# Substitutions in a nanobody against a cytochrome b5 heme-binding domain-containing protein

The target was a cytochrome b5 heme-binding domain-containing protein.

Target sequence: MKEFTREELAQFDGQNGNKAYVAVKGVVYDVTGNAHWQAGEHHGVLAGKDVTEALSHSPHGDSVLAGLEKVGTLKD

Starting nanobody, numbered sequentially along the chain: QVQLVESGGGLVRTGGSLRLSCAASGSSLRKYQVKWYRQAPGLQREWIATIDILDDTNYASSVEGRFTGSRENEETVYLYLNNLEPEDTAVYYCEVRVVSENRDYWGQGTQVTVSS

Computed backbone of the complex, before any changes:
Amino acid sequence: MKEFTREELAQFDGQNGNKAYVAVKGVVYDVTGNAHWQAGEHHGVLAGKDVTEALSHSPHGDSVLAGLEKVGTLKD
Amino acid sequence: QVQLVESGGGLVRTGGSLRLSCAASGSSLRKYQVKWYRQAPGLQREWIATIDILDDTNYASSVEGRFTGSRENEETVYLYLNNLEPEDTAVYYCEVRVVSENRDYWGQGTQVTVSS
């Protein structure tokens, strides 16, 4: 499985034909085309980033990750 | 700084094929996603293809199934244009966004003209 740097992850922001990826607790997920991540965004939380902290404040918690493909890990 | 040069454009008949190149002068493209755009006369620039850093590709619906992008090496990306139609007549550009610089780099464009 690929280890993503934060710079590499940032390229997957869901904009201008990009896939949308997010990192949660060190795991990178593909959220492209997911109904909860339209246009690389979920309730103001943007793709291309480590969203662990943002999701910890969400009433949905980690449930938004259900069924998403794991594509790698986040390196520092 | 990234300097991009497109090439491979030309005049081709309907149904024909071309291979466009996007080459980085003295720089590697390995760490950057490369996007292709086109601009027909009187129209806005249109995104048509992305080749990401994992070599996965994504296409606009107007070209999907006819155009194929691939990374040739660290300095060059290709866009294969197949089954060309007059509507594909445009100047074709490649673009690289360098996230750490918050900058987009564009080539000068290569003209594709499809005759009926």
């Amino acid at each position: 499985m690929k280890e993503f740097t934060r710079e590499e992850l940032a390229q997957f922001d869901g904009q201008n034909g990009n896939k949308a990826y997010v990192a949660v607790k060190g795991v990178v997920y593909d959220v492209t085309g997911n109904a909860h991540w339209q246009a690389g965004e979920h309730h103001g939380v943007l793709a291309g980033k480590d969203v662990t902290e943002a999701l910890s404040h969400s009433p949905h918690g980690d449930s938004v990750l259900a069924g998403l493909e794991k594509v790698g890990t986040l390196k520092d | 700084q990234v300097q991009l040069v497109e090439s491979g454009g030309g005049l081709v008949r309907t149904g024909g094929s071309l291979r466009l190149s996007c080459a980085a002068s003295g720089s590697s493209l390995r760490k950057y996603q490369v996007k292709w755009y086109r601009q027909a006369p009187g129209l806005q620039r249109e995104w048509i293809a992305t080749i990401d850093i994992l070599d996965d590709t994504n296409y606009a619906s107007s070209v999907e199934g006819r155009f194929t992008g691939s990374r040739e090496n660290e300095e060059t990306v290709y866009l294969y244009l197949n089954n060309l139609e007059p509507e594909d007549t445009a100047v074709y550009y490649c673009e690289v966004r360098v996230v750490s610089e918050n900058r987009d780099y564009w080539g000068q464009g290569t003209q594709v003209t499809v005759s009926s």

All structures and changes in binding described here were computed, not measured.

## Val99Ala/Ser100Gly

Val99Ala/Ser100Gly gave a worse predicted binder than the starting design, which remained the reference. In the binder's CDR3 loop, Val99 had rested against the target's helical Glu7 and Ala10, while Ser100 made a backbone hydrogen bond to Glu7. The variant could not be placed reliably, perhaps because it offered less packing surface and a floppier loop.

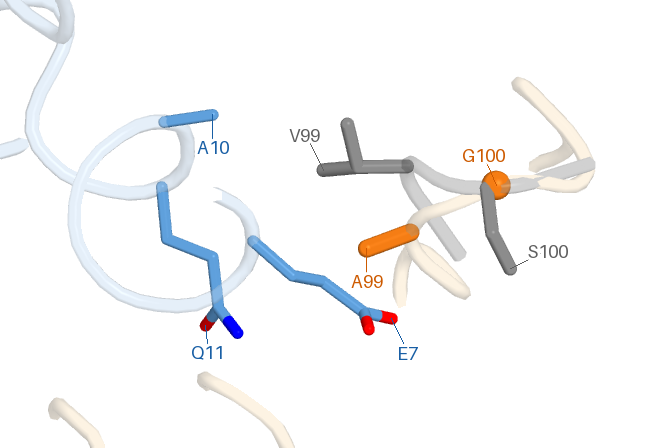
Val99Ala/Ser100Gly, with old side chains in gray, new ones in orange, and target Glu7, Ala10 and Gln11 in blue. These views use one predicted model apiece and draw its polar contacts as dashes; some don't hold up in repeat predictions, and the text doesn't count them.

## Tyr32Phe/Asn58Tyr

With Tyr32Phe/Asn58Tyr, the binder's modelled hold loosened. Tyr32 in CDR1 had only grazed target Gln11, whereas Asn58 in CDR2 had hydrogen-bonded to the backbone of target Gly17. No dependable complex emerged to show whether the missing hydroxyl at 32 or the added ring at 58 mattered more.

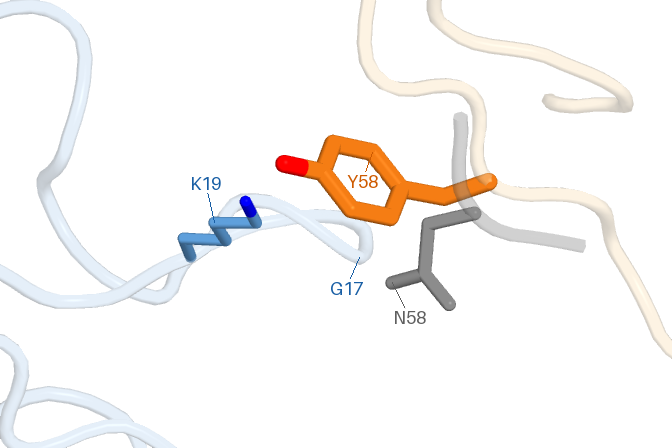
Asn58Tyr beside target Gly17 and Lys19.

## Asp52Glu

Asp52Glu appeared to impair predicted binding. Asp52 in CDR2 had lain against target Phe12, and the variant's placement was uncertain. Glutamate keeps the charge but adds a methylene, suggesting that the extra length fitted poorly.

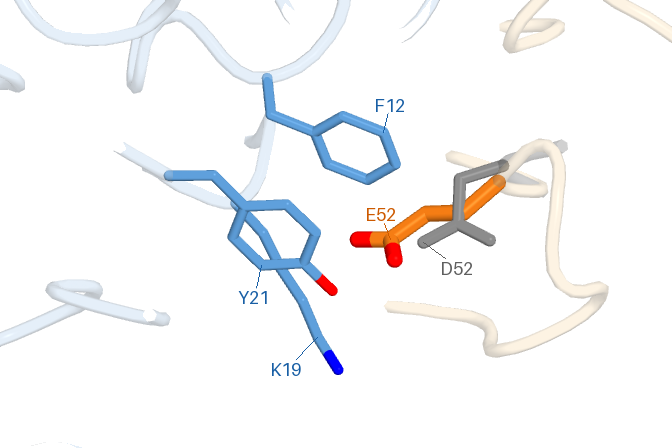
Asp52Glu near target Phe12, Lys19 and Tyr21.

## Gln33Ala

The Gln33Ala variant's affinity was estimated to be higher, and it became the reference. This CDR1 position lost its packing against target Gln11 but kept its backbone hydrogen bond to that residue. The backbone may have supplied the useful contact, with a small side chain letting it settle more comfortably.

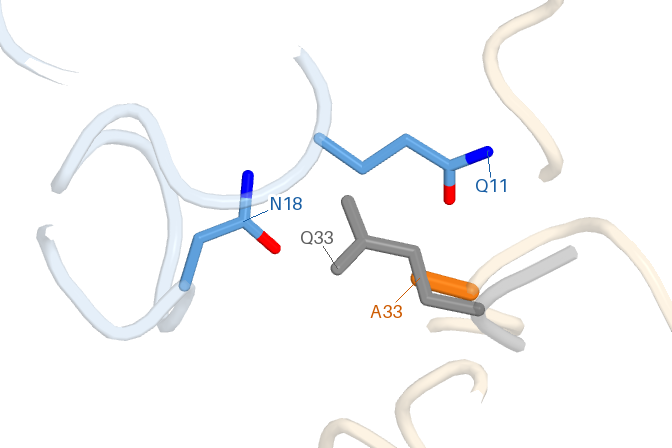
Gln33Ala with target Gln11 and Asn18.

## Ile53Leu/Ser100Gly

Introducing Ile53Leu/Ser100Gly kept predicted affinity about level, and the pair was not retained. Leucine in CDR2 covered target Glu8 and Phe12 as its isomer had, and position 100 still only brushed target Glu7. Binder Trp47 and Thr50 gained hydrogen bonds to the target's Asn16 backbone, with no evident net benefit.

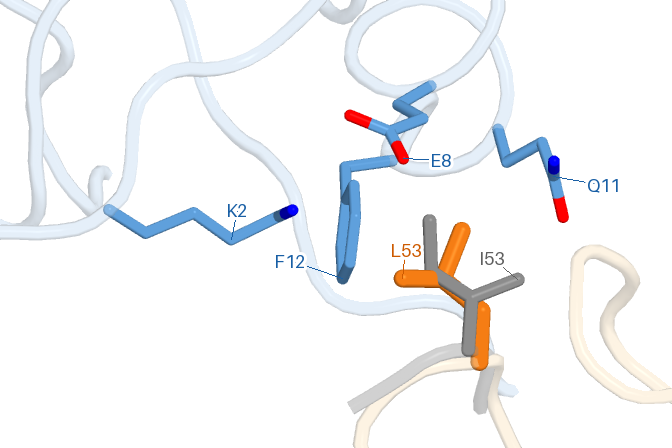
Ile53Leu among target Lys2, Glu8, Gln11 and Phe12.

## Leu54Ile/Asn58Tyr

Leu54Ile/Asn58Tyr made a far worse predicted binder. In CDR2, Leu54 had leaned on target Lys2 and Phe12, and Asn58 had bonded to the target's Gly17 backbone. No convincing complex remained. Isoleucine branches closer to the backbone and may have packed badly, but its effect was not separated from the tyrosine's.

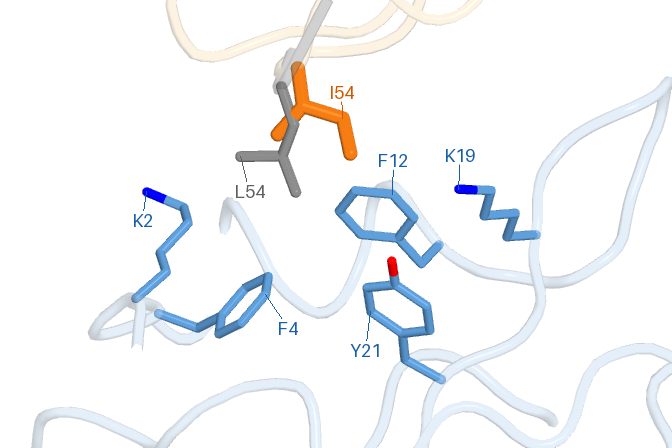
Leu54Ile near target Lys2, Phe4, Phe12, Lys19 and Tyr21.

## Ala33Leu

With Ala33Leu, the computed grip weakened. Ala33 had made a backbone hydrogen bond to target Gln11, and the leucine variant had no well-defined binding position. Alanine had now outperformed both a polar and a nonpolar larger residue, pointing to size as the likely issue.

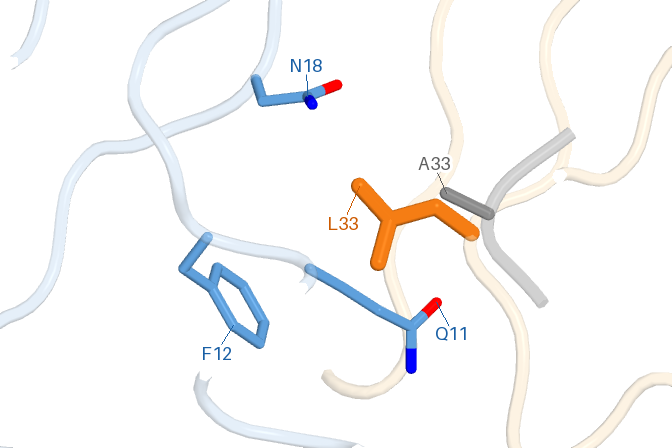
Ala33Leu beside target Gln11, Phe12 and Asn18.

## Asp52Glu/Asp56Asn

Asp52Glu/Asp56Asn was predicted to impair binding severely. The pair lengthened the side chain beside target Phe12 and removed the charge behind the salt bridge from CDR2's Asp56 to target Lys19. Both could have contributed, though the new contacts were too uncertain to interpret.

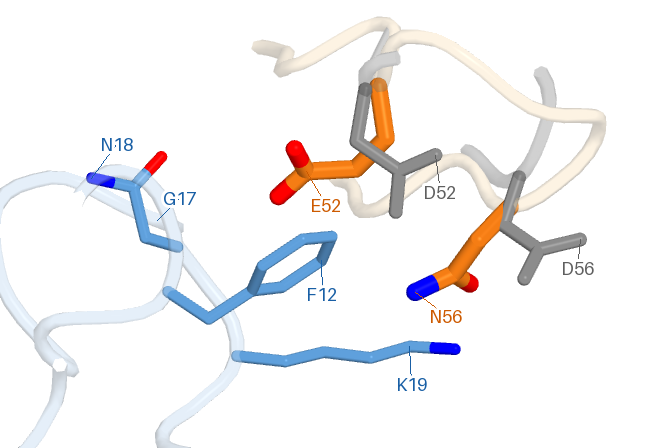
Asp52Glu/Asp56Asn laid onto the reference pose, with target Phe12, Gly17, Asn18 and Lys19.

## Ser100Lys

The Ser100Lys variant's estimated affinity was close to that of the reference, so serine stayed. Lysine made a backbone hydrogen bond to target Glu7, which serine had hardly reached in the reference. Despite their opposite charges, no salt bridge appeared.

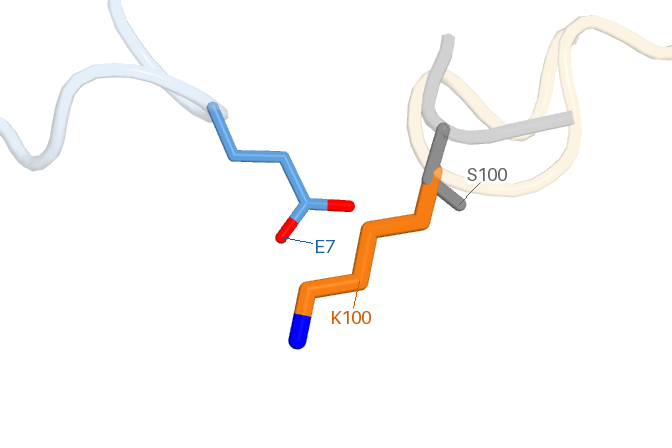
Ser100Lys next to target Glu7.

## Lys31Phe/Lys35Glu

Introducing Lys31Phe/Lys35Glu into CDR1 sharply lowered predicted affinity. Lys31 had made a backbone hydrogen bond to target Gln11, while Lys35 had bonded to the target's Asn16 backbone and Asn18. The variant found no trustworthy fit. Glutamate cannot donate hydrogen bonds as lysine does, a plausible cause, although the phenylalanine may also have hurt.

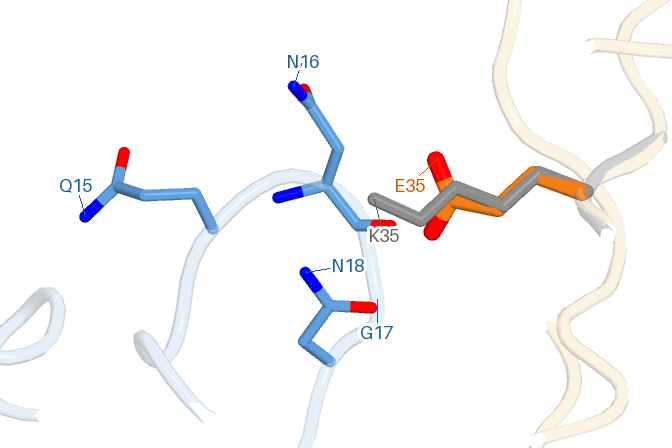
Lys35Glu overlaid on the reference pose, with target Gln15, Asn16, Gly17 and Asn18.

## Asp52Ser/Ser100Gly

Asp52Ser/Ser100Gly produced a much poorer binder in the predictions. Asp52 had touched target Phe12 and Ser100 had skimmed target Glu7, but the new arrangement was unresolved. Since glycine at 100 had been tolerated alongside Ile53Leu, suspicion fell on the smaller side chain at 52.

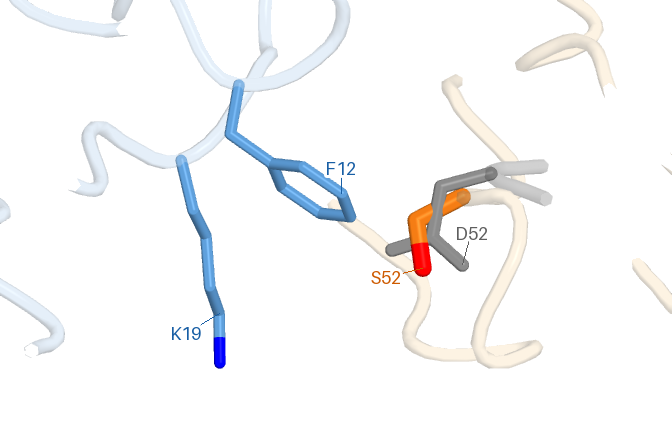
Asp52Ser with target Phe12 and Lys19.

## Tyr32His

With Tyr32His, the modelled hold was essentially unchanged, and tyrosine was kept. Either ring made only glancing contact with target Gln11, which may explain the indifference.

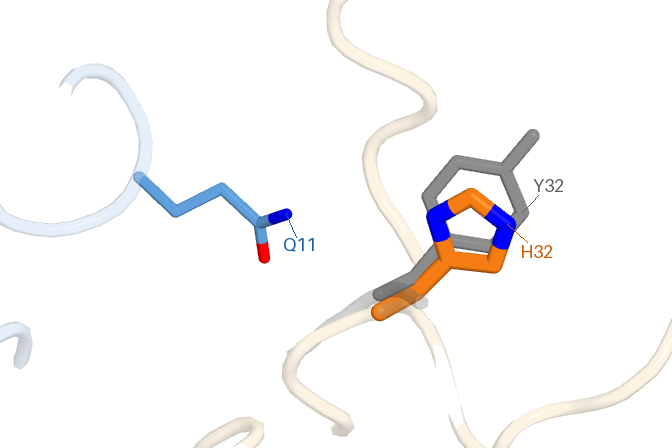
Tyr32His beside target Gln11.

## Asp52Pro

Asp52Pro appeared to damage predicted binding badly. Where aspartate had sat against target Phe12, proline yielded no credible complex. Its ring restricts the backbone and removes an amide hydrogen, so it may have distorted CDR2.

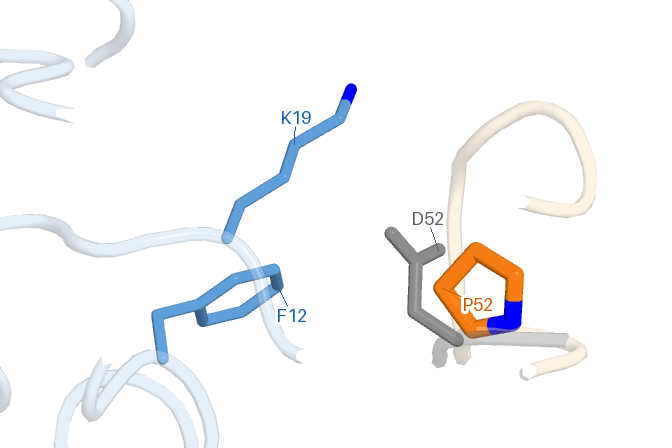
Asp52Pro superimposed on the reference pose, near target Phe12 and Lys19.

## Lys31Ser/Asn58Phe

The affinity of Lys31Ser/Asn58Phe was estimated to be far higher, making this design the new reference. Position 31 exchanged a backbone hydrogen bond to target Gln11 for a hydrogen bond to target Glu8, a natural partner for serine's hydroxyl. Position 58 gave up its bond to the target's Gly17 backbone and instead laid a ring against Gly17 and Lys19. An exposed glycine and a lysine's hydrocarbon stem can both suit an aromatic face.

Elsewhere, binder Tyr32 settled against target Glu7 and Gln11, binder Tyr37 bonded to target Asn16, and binder Lys35 lost its bond to target Asn18. Neither substitution was tested alone, so the credit belonged to the pair.

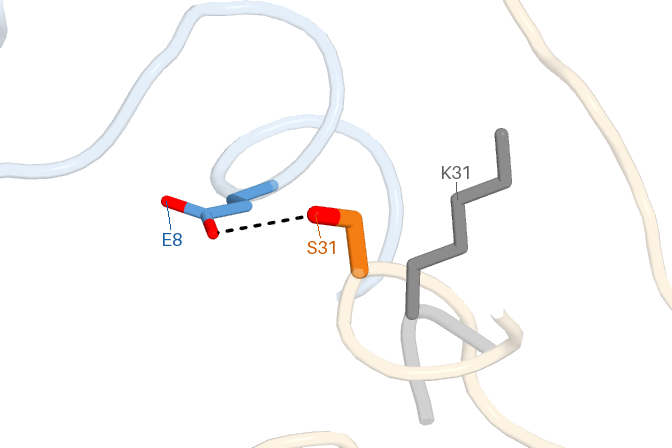
Lys31Ser next to target Glu8.

## Asp52Asn/Ile53Leu

Introducing Asp52Asn/Ile53Leu raised predicted affinity, and both substitutions joined the reference. Asn52 stayed against target Phe12 and added a hydrogen bond to target Asn18, while Leu53 reached target Gln11 as well as Glu8 and Phe12. Binder Thr50 and Phe58 also closed around Asn18, though Lys35 and Trp47 lost bonds to the target's backbone.

Asparagine preserves aspartate's size while dropping the charge and adding a hydrogen bond donor, which may explain why it fitted here. Ile53Leu had appeared earlier in a design with unchanged predicted binding, but that different background could not isolate either contribution.

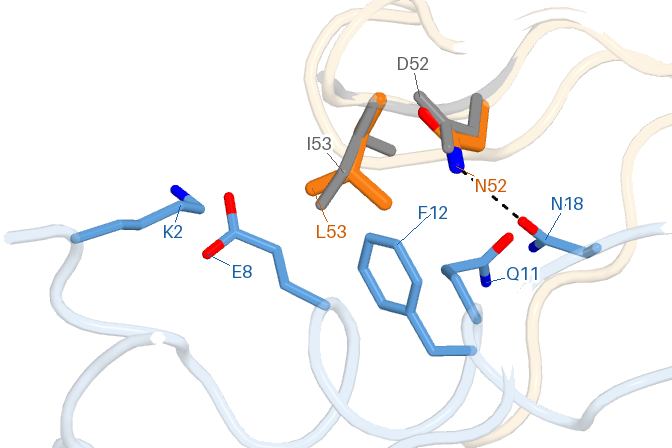
Asp52Asn/Ile53Leu among target Lys2, Glu8, Gln11, Phe12 and Asn18.

## Ala33Leu/Thr50Ala

Ala33Leu/Thr50Ala gave a weaker predicted binder. Leu33 pressed against target Gln11 in place of alanine's backbone hydrogen bond. In CDR2, Thr50 had bonded to the target's Asn16 backbone and touched Asn18, whereas Ala50, lacking a hydroxyl, made no lasting contact. Binder Ser31 also lost target Glu8, and new backbone bonds from Arg30 and Ser31 to target Gln11 apparently did not compensate.

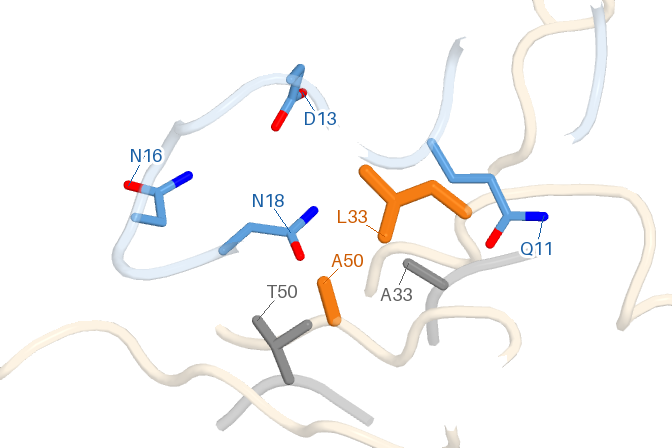
Ala33Leu/Thr50Ala with target Gln11, Asp13, Asn16 and Asn18.

## Leu53Trp/Asp56Glu

With Leu53Trp/Asp56Glu, the predicted hold loosened greatly. Leu53 had nestled against target Glu8, Gln11 and Phe12, and Asp56 had paired with target Lys19. The variant's position could not be established. A bulky indole may have crowded the helix, or the longer acid may have misaligned the salt bridge.

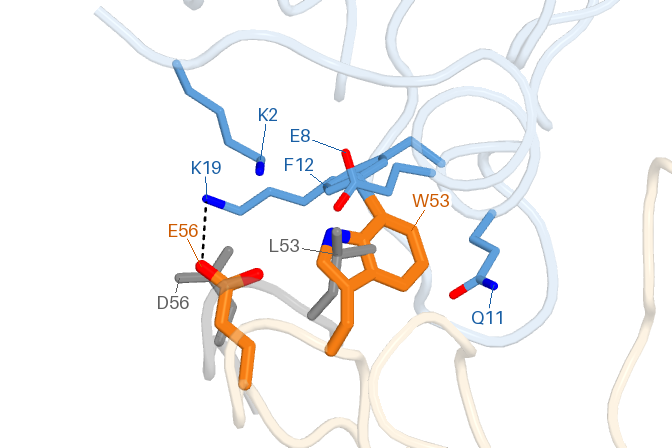
Leu53Trp/Asp56Glu near target Lys2, Glu8, Gln11, Phe12 and Lys19.

## Phe58Glu/Val98Ile

Phe58Glu/Val98Ile was computed to impair binding. Phe58 had spanned target Gly17, Asn18 and Lys19, but glutamate touched only Gly17 and formed no salt bridge with Lys19. Binder Asn52 also lost its bond to target Asn18. Position 98 in CDR3 scarcely met target Glu7 before or after, so losing the ring was the likelier cause.

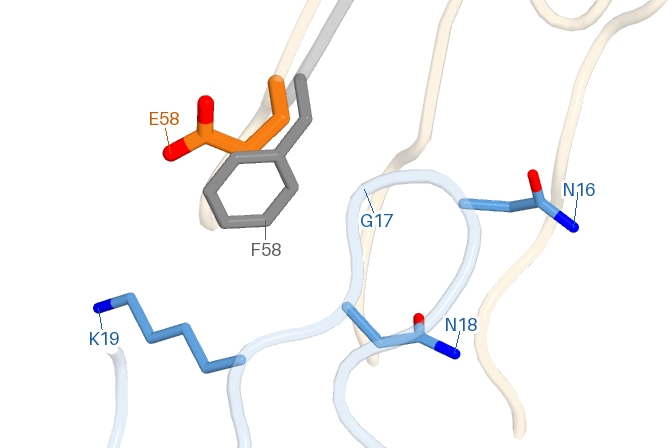
Phe58Glu beside target Asn16, Gly17, Asn18 and Lys19.

## Asn52Tyr

The Asn52Tyr variant's estimated affinity fell far below that of the reference. Asparagine had combined packing against target Phe12 with a hydrogen bond to target Asn18, while tyrosine left no reliable binding arrangement. Its ring was probably too large for the space.

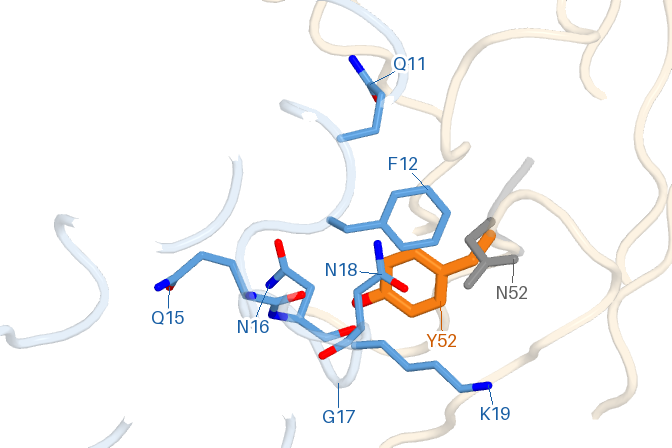
Asn52Tyr laid onto the reference pose, with target Gln11, Phe12 and Gln15 through Lys19.

## The final design

The best design carried Lys31Ser/Gln33Ala/Asp52Asn/Ile53Leu/Asn58Phe. It had a confidently modelled interface and was predicted to bind far better than the starting nanobody.

Final sequence: QVQLVESGGGLVRTGGSLRLSCAASGSSLRSYAVKWYRQAPGLQREWIATINLLDDTFYASSVEGRFTGSRENEETVYLYLNNLEPEDTAVYYCEVRVVSENRDYWGQGTQVTVSS

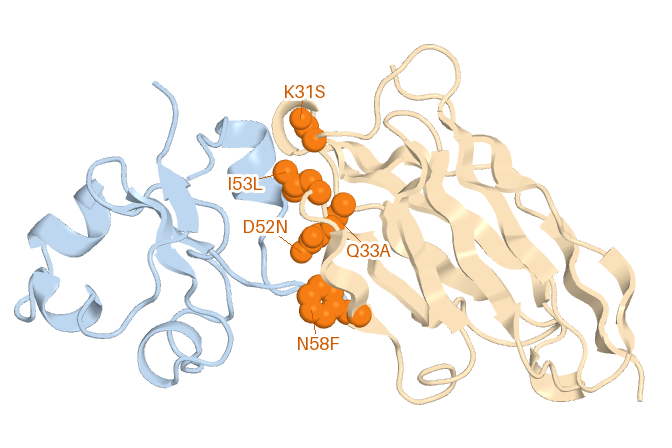
The final complex, with the target in pale blue, the binder in pale orange and the substituted side chains as orange spheres.

## What this target wants from a binder

The predictions favored a binder covering both the target's helix, from Glu7 to Gln11, and the following loop, from Phe12 to Lys19. Along the helix, they favored a small Ala33 with a backbone bond to target Gln11. The best design also had a hydroxyl at 31 for target Glu8, with Val99 and Ser100 holding target Glu7.

CDR2 carried much of the rest. The favored combination had a compact amide at 52 for target Phe12 and Asn18, leucines at 53 and 54 around Phe12, and phenylalanine at 58 across target Gly17 to Lys19. It preserved Thr50's hydrogen bond to target Asn16 and Asp56's salt bridge to Lys19. Most of these preferences rested on paired substitutions.

The clearest things to avoid were bulk at binder position 33 and glutamate, proline or tyrosine at 52. With less certainty, because each came with another change, the predictions also disfavored charge reversal at 35, serine at 52, tryptophan at 53, replacing Asp56, and glutamate or even tyrosine at 58.